# Recognizing a mixed surface on AmmeMemoRadiSam system protein A

The site on bacterial AmmeMemoRadiSam system protein A posed a problem of mixed chemistry. Charged and nonpolar side chains lay close together across loops, strands and helices, so a binder had to cover hydrocarbon without stranding charges away from water.

Target sequence: MIASVPSKTPEQNAMPVENKNFLPVDPLNQSLLLKLARDSIRCYLATGREALVESSHFPPSLQQDAACFVSLHIKGKLRGCIGTTHAYRPLVHDVVHNAHAAAFEDPRFPRVKREEEPELHIEISILTTPQPLCFTSEKDLLEQLRPGEDGLIIQEGVHRATFLPAVWNSLPDKKDFLQQLKLKAGLGTNHWSDRIEAWRYKTITFSE

Starting minibinder, 75 residues: GMRVVEAPEGYYFVKYEGEIALVPRRQLERLRRARSEDELEELFEALRDLYTDEDMKAKLRDPGFARAYEEVRRQ

Predicted structure:
């Protein structure tokens, strides 16, 4: 249980539940999520146990199911990054778990040590709900892509992969982007069929 | 130093400055052709965007990948 839960007040006159593109972008909710991520890491360092969070203690918008990535940096260099690509639990639960995992369960890095915790800079990226793309050909799909903006999911049967929007920094050419995504999905780089499905999404990113 | 250990299915574990990545041969070849430390760092950062921790965790369930991982981790 996280002792730093900011308030326990249900919203009596909540506006309509925000849809896929309106989840918690305001500065207060961003601050709550960043604090929650840091508290998750501190809890494990202090107790050896992963923090528990009660979603009802947070504003309703943060209780909605959403997928996020938590990224940790020290002196500008990546120190851990764990995330979720499919929304299946309340955002506050996803943040607590992914912060913990980024610090202690990222196989790319050693576990974060107590002396490192004050040097961490935390970034959270929240994924919008993926929107299906309608296309008639590979050329049509390529024309619809927006470099620097789109996260892209492709799937054909069991072959599924995604690239986050940041991948455009490394693969700015649309054809290269799609070829590498097909490779990641276990398809040939020149493979195409009418059974391929695609979705696009965006990330909303904020940091300490 | 970059340390490389071959993994199954045409993948490689690469360790660079304490970070471990799992990459296919094509991406390893790009890393080996880097002409400077700055270029190598840029390429390694780009790999993080392509192959996530979840991709690595899925492969580590296979004993062959797990053996290669432990080898590269030990240095």
């Amino acid at each position: 249980m996280i002792a730093s839960v900011p308030s326990k007040t249900p919203e009596q006159n909540a506006m309509p539940v925000e849809n896929k593109n309106f989840l918690p972008v305001d500065p207060l909710n961003q601050s709550l999520l960043l604090k929650l991520a840091r508290d998750s890491i501190r809890c494990y360092l202090a107790t050896g146990r992963e923090a528990l969070v009660e979603s009802s203690h947070f504003p309703p918008s943060l209780q909605q199911d959403a997928a996020c990535f938590v990224s940790l940096h020290i002196k500008g260099k990546l120190r851990g990054c764990i995330g979720t690509t499919h929304a299946y639990r309340p955002l506050v639960h996803d943040v607590v778990h992914n912060a913990h995992a980024a610090a202690f369960e990222d196989p790319r890095f050693p576990r974060v040590k107590r002396e490192e915790e004050p040097e961490l800079h935390i970034e959270i990226s929240i994924l919008t709900t993926p929107q299906p793309l309608c296309f008639t050909s590979e050329k049509d799909l390529l024309e619809q892509l927006r470099p620097g903006e789109d996260g892209l999911i492709i799937q054909e049967g069991v072959h599924r992969a995604t690239f986050l929007p940041a991948v455009w920094n490394s693969l700015p050419d649309k054809k290269d982007f799609l070829q590498q995504l097909k490779l990641k999905a276990g398809l040939g780089t020149n493979h195409w069929s009418d059974r391929i499905e695609a979705w696009r999404y965006k990330t909303i990113t904020f940091s300490e | 130093g970059m340390r490389v250990v071959e993994a199954p299915e045409g993948y490689y574990f690469v360790k660079y400055e304490g970070e471990i990545a799992l990459v296919p041969r094509r991406q390893l070849e790009r890393l080996r052709r880097a002409r400077s430390e700055d270029e190598l760092e840029e390429l390694f950062e780009a790999l993080r965007d392509l192959y996530t921790d979840e991709d690595m965790k899925a492969k580590l369930r296979d004993p062959g990948f797990a053996r290669a991982y432990e080898e590269v981790r030990r240095q």

All structures and binding outcomes here were computed, and none was measured. Each trial mutated the binder that was then the running best and was judged against it.

## The binder's third strand

Trial 1 combined Ile20→Asp in the third strand with Gln27→Ser in the first helix, giving a far poorer predicted binder. Ile20 had rested against target Arg108 and shared a backbone hydrogen bond with it, while Gln27 had grazed target Gln180. The variant could not be placed reliably, and the two mutations' effects could not be separated.

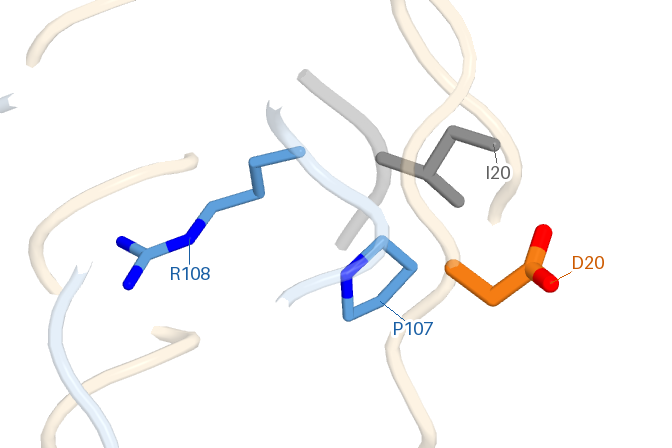
Ile20→Asp, with the old side chain gray, the new one orange, and target Pro107 and Arg108 blue. Here and below, any dashes link polar atoms that lie close in one sampled model; the discussion ignores those that don't recur across predictions.

In trial 2, Glu19→Arg was predicted to weaken binding. Glu19 had lain against target Phe109. Charge reversal may have unsettled this particular interface, but no dependable pose was available to show how.

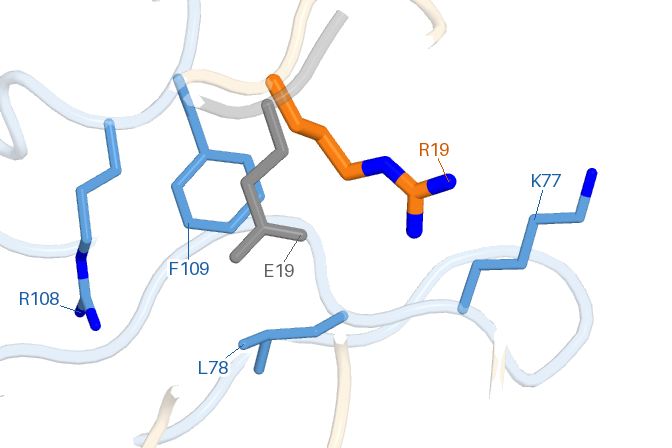
Glu19→Arg with target Lys77, Leu78, Arg108 and Phe109.

Trial 3, Ile20→Glu, was expected to reduce affinity greatly. The pose was again uncertain. An acid might seem a natural partner for target Arg108, but branched, nonpolar isoleucine probably supported the strand and its backbone hydrogen bond better. The starting design remained the running best.

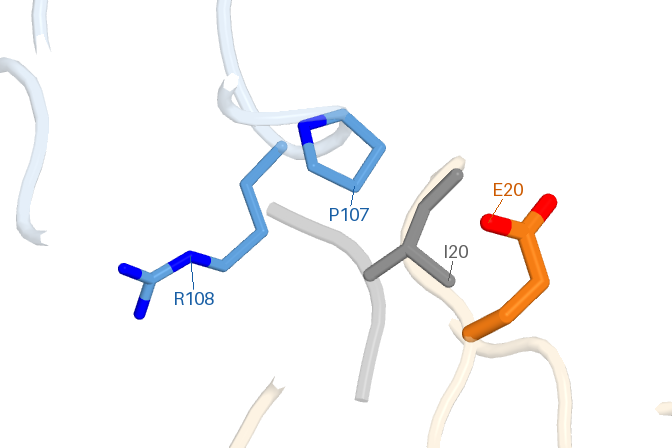
Ile20→Glu beside target Pro107 and Arg108.

## Around the target's Pro107–Phe109 loop

Trial 4 introduced Arg48→Leu in the second helix and gave a far better predicted binder, which became the running best. Arginine had contacted target Leu78; leucine instead nestled against target Arg108 and Phe109, its backbone hydrogen-bonding to Arg108. Replacing a positive charge with hydrocarbon plausibly suited this cationic, aromatic patch. Elsewhere, binder Pro24 and Gln27 reached target Leu183, and binder Arg26 bonded to target Thr189. Binder Glu17 lost its salt bridge to target Lys77, and binder Asp49 left target Val167.

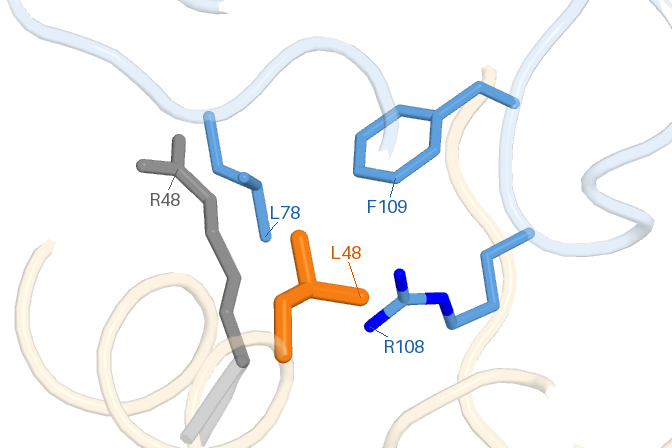
Arg48→Leu with target Leu78, Arg108 and Phe109.

In trial 5, Ala21→Leu and Thr52→Gly together were expected to enhance affinity, and both were kept. Strand position 21 had no persistent target contact in either form. Loop position 52 went from brushing target Arg108 and Lys184 to brushing Cys81 and Arg108, and binder Asp55 lost its salt bridge to target Lys184. These contacts did not explain the gain.

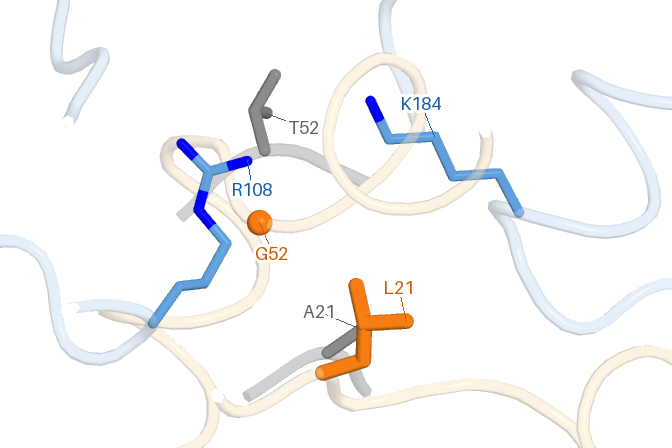
Thr52→Gly and Ala21→Leu with target Arg108 and Lys184.

Trial 6, Tyr69→Gln in the fourth helix, was predicted to weaken binding sharply. Tyrosine had lain against target Pro107 and hydrogen-bonded to its backbone, whereas glutamine hardly reached it. Aromatic rings pair well with proline, and new contacts from binder Asp55 to target Ala161, Thr162 and Lys184 apparently could not compensate.

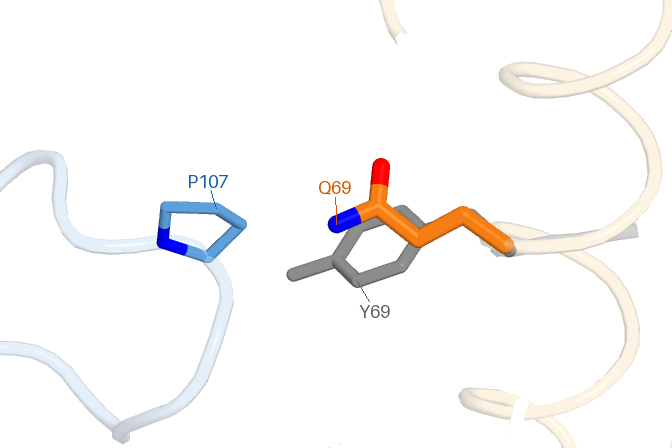
Tyr69→Gln beside target Pro107.

Tyr69→Val, in trial 7, made a poorer predicted binder. Valine held no lasting contact with the target, suggesting that nonpolar character was insufficient without tyrosine's reach and hydroxyl group.

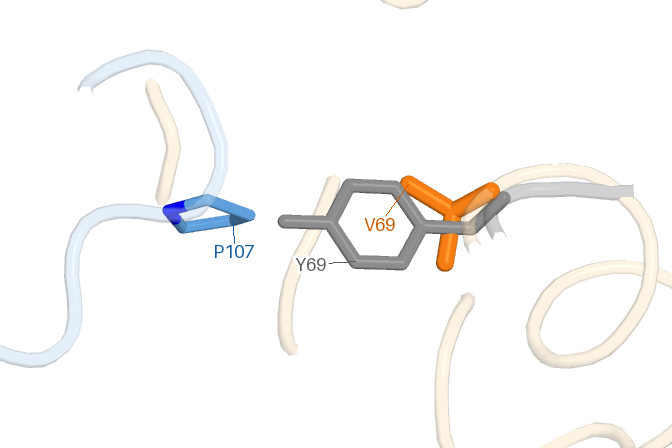
Tyr69→Val beside target Pro107.

In trial 8, Gly52→Ser was expected to reduce affinity. Glycine's faint contacts gave way to a backbone hydrogen bond with target Arg108, and binder Arg26 settled against target Thr189. The added contacts left the loss unexplained, though the loop may have preferred a conformation more accessible to glycine.

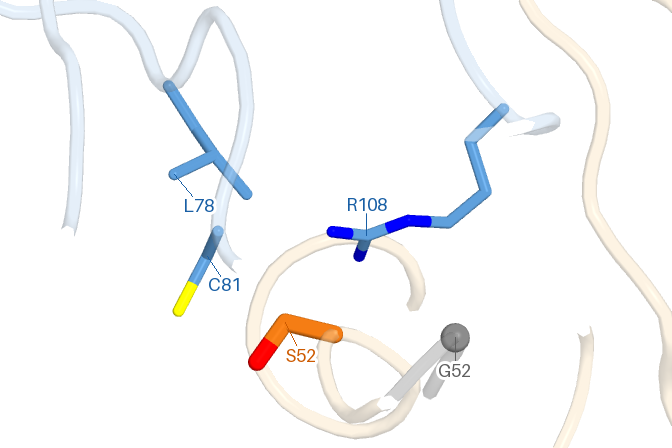
Gly52→Ser with target Leu78, Cys81 and Arg108.

## The binder's helical faces

Trial 9 paired Glu45→His in the second helix with Tyr69→Ile and was predicted to weaken binding. Histidine preserved contact with target Lys77 but lacked a complementary charge, while isoleucine only skimmed target Pro107 and lost tyrosine's hydrogen bond. Either mutation could have been responsible, despite added packing between binder Ile20 and target Arg108.

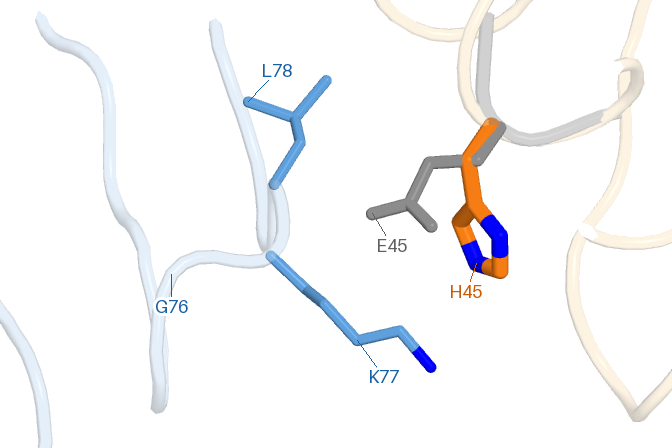
Glu45→His with target Gly76, Lys77 and Leu78.

Gln27→Ile, in trial 10, produced a much poorer predicted binder. Both side chains leaned on target Leu183, but only glutamine hydrogen-bonded to target Gln180. The polar amide therefore seemed to supply something that packing alone could not.

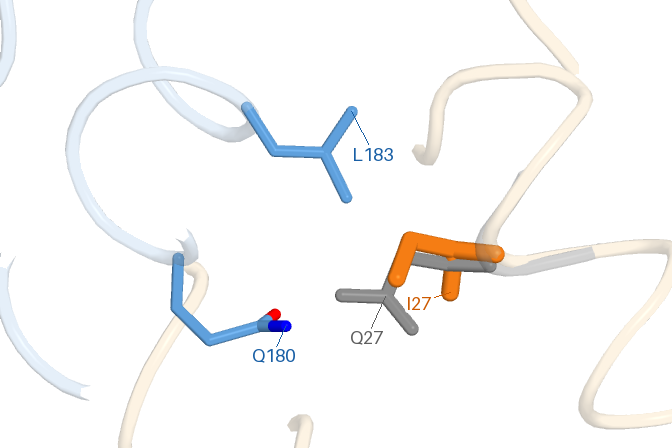
Gln27→Ile with target Gln180 and Leu183.

In trial 11, Glu45→Leu was expected to reduce affinity substantially. Glutamate had lain alongside target Lys77; leucine left it and made only glancing contact with target Arg108. The likely cost was the loss of an acid beside the lysine.

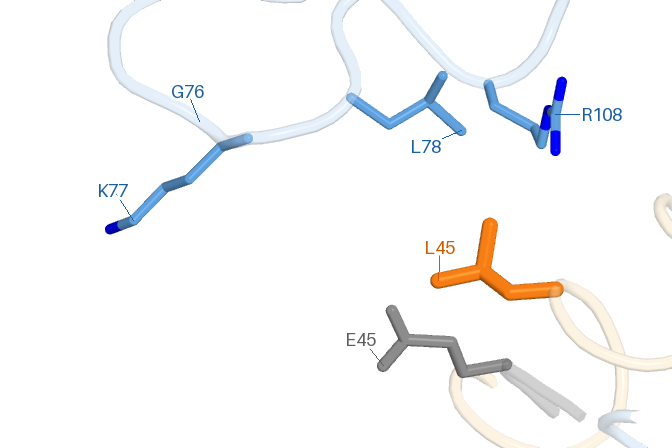
Glu45→Leu with target Gly76, Lys77, Leu78 and Arg108.

Trial 12, Glu54→Asp in the third helix, was predicted to weaken binding greatly. Glutamate had fitted against target Gly83, whereas aspartate merely grazed target Phe69, Ile82, Gly83 and Thr84. With charge unchanged, shorter reach or aspartate's lower helix propensity may have mattered.

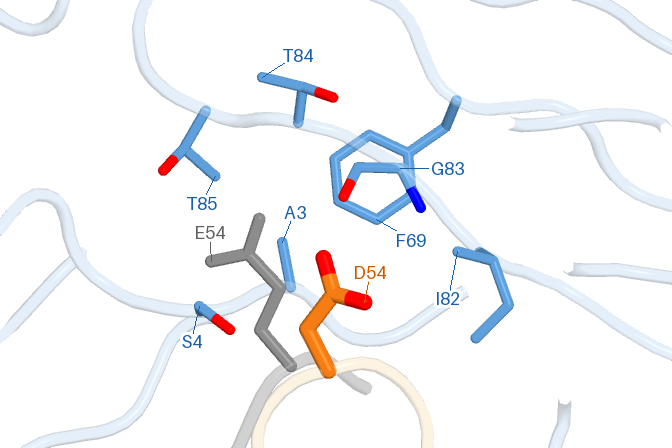
Glu54→Asp with target residues including Phe69, Ile82, Gly83 and Thr84.

Trial 13, Ala46→Leu in the second helix, was predicted to strengthen binding and was carried forward. Alanine had made no consistent target contact, and leucine just reached target Ser170. So light a touch hardly explained the result, although better packing within the binder was possible.

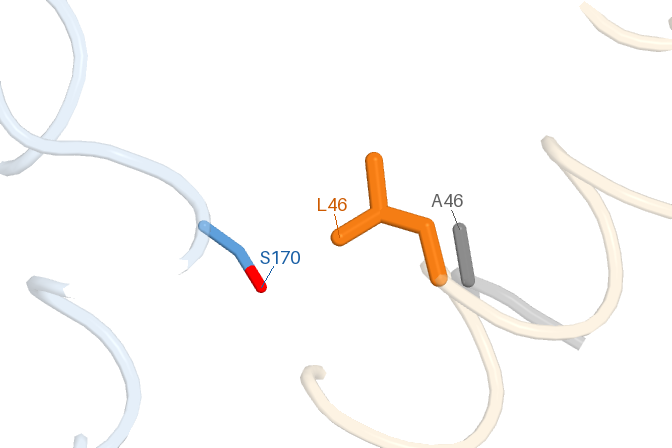
Ala46→Leu beside target Ser170.

Trial 14 joined Lys57→Asn in the third helix with Tyr69→Asp, yielding a poorer predicted binder. Asparagine stayed against target Pro107 but lost lysine's salt bridge to target Glu105, and aspartate kept none of tyrosine's contacts. Binder Met56 also left target Arg108. New contacts from binder Glu45 and Arg73 to target Lys77 and Pro107, respectively, apparently fell short, and neither mutation could be blamed alone.

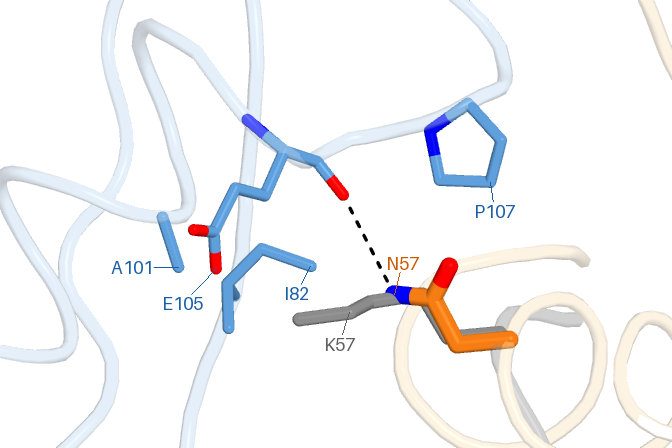
Lys57→Asn with target Ile82, Ala101, Glu105 and Pro107.

## Beside target Leu183, Asp106 and Phe109

In trial 15, Pro24→Asp in the third strand was expected to reduce affinity sharply. Proline's ring had sat against target Leu183, which aspartate scarcely touched. A carboxylate was probably a poor match for that nonpolar neighbor, even though binder Leu46 now met target Ser170 more fully.

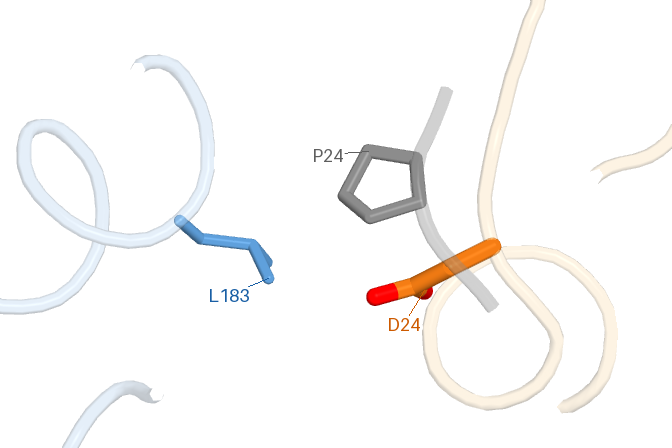
Pro24→Asp beside target Leu183.

Asp53→Ala, in trial 16, was expected to enhance affinity and entered the running best. At this third-helix position, aspartate no longer had a stable target contact, whereas alanine tucked against target Asp106. Binder Asp55 also regained its salt bridge to target Lys184. Removing one acid near another plausibly relieved repulsion.

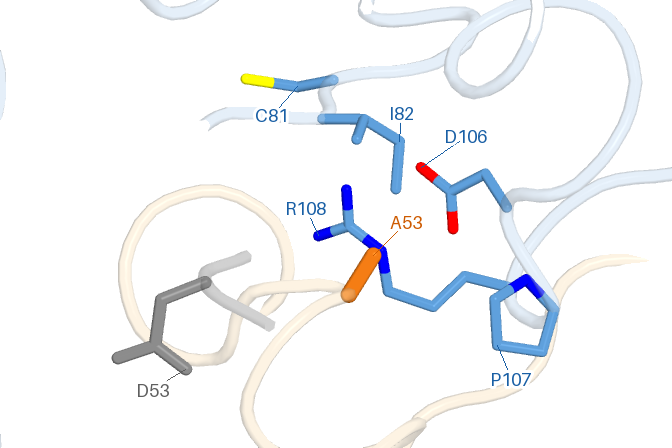
Asp53→Ala, with the old binder laid onto the new pose, near target Cys81, Ile82, Asp106, Pro107 and Arg108.

Trial 17, Ala53→Met, gave a far poorer predicted binder. Methionine contacted target Ile82 and Pro107 as well as Asp106, but binder Lys57 lost its hold on that proline. The longer side chain may have crowded a space that suited a methyl group.

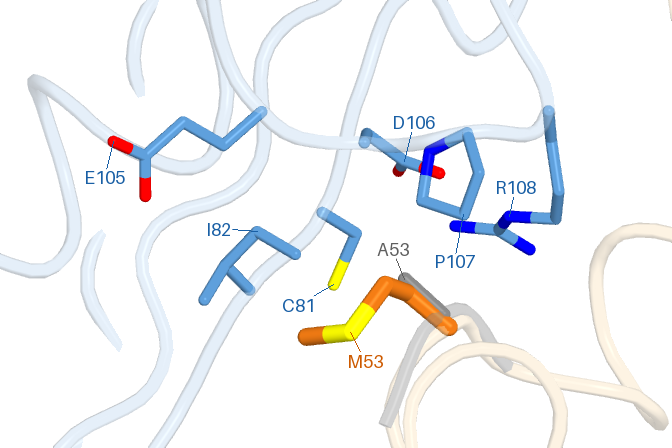
Ala53→Met with target residues including Ile82, Asp106 and Pro107.

Trial 18 repeated Glu19→Arg, which left predicted affinity about the same and was not kept. Arginine lay against target Phe109 as glutamate had, and binder Lys57 gained a hydrogen bond to the backbone of target Glu105. The contrast with trial 2 suggested that tolerance of this mutation depended on the surrounding interface.

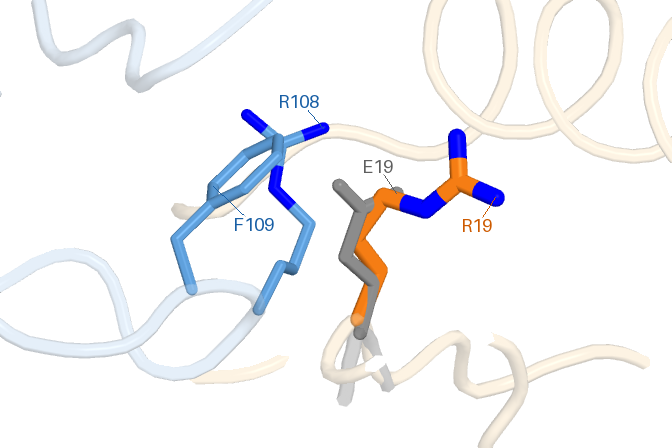
Glu19→Arg with target Arg108 and Phe109.

## The whole interface

The overall best design came from trial 16 and was a far better predicted binder than the start, with a confidently modelled interface. It carried Ala21→Leu, Ala46→Leu, Arg48→Leu, Thr52→Gly and Asp53→Ala.

Final sequence: GMRVVEAPEGYYFVKYEGEILLVPRRQLERLRRARSEDELEELFELLLDLYGAEDMKAKLRDPGFARAYEEVRRQ

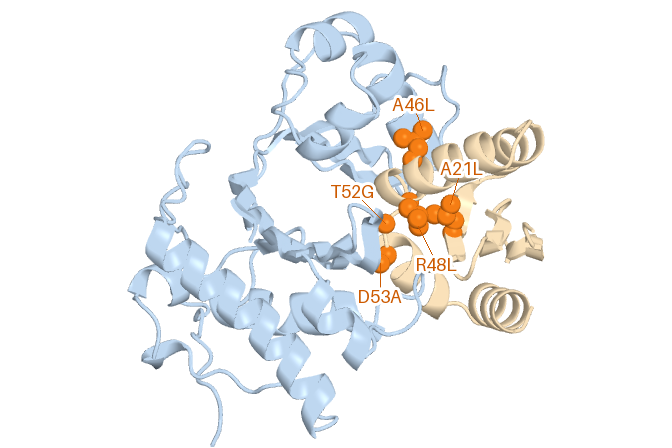
The final complex, with the target pale blue, the binder pale orange and side chains differing from the start as orange spheres.

The predictions favored a binder that gripped the target's Asp106–Phe109 loop through nonpolar contacts and backbone hydrogen bonds. On the binder, this meant isoleucine at 20, leucine at 48, a small alanine at 53 and tyrosine at 69, supported by Met56, Lys57 and Leu60. Alongside, binder Leu50 covered target Phe163, Val167 and Leu171, and binder Pro24 met target Leu183. Leucine at binder position 46 was also preferred, for less evident reasons.

Polar side chains were favored where they had partners: binder Gln27 with target Gln180, binder Glu41 and Glu45 with target Lys77, and binder Asp55 with target Lys184. The predictions argued against acids at binder positions 20, 24 and 53, plain hydrocarbon at 27 or 45, bulk at 53, serine in place of Gly52, shortening Glu54 and giving up the ring of Tyr69.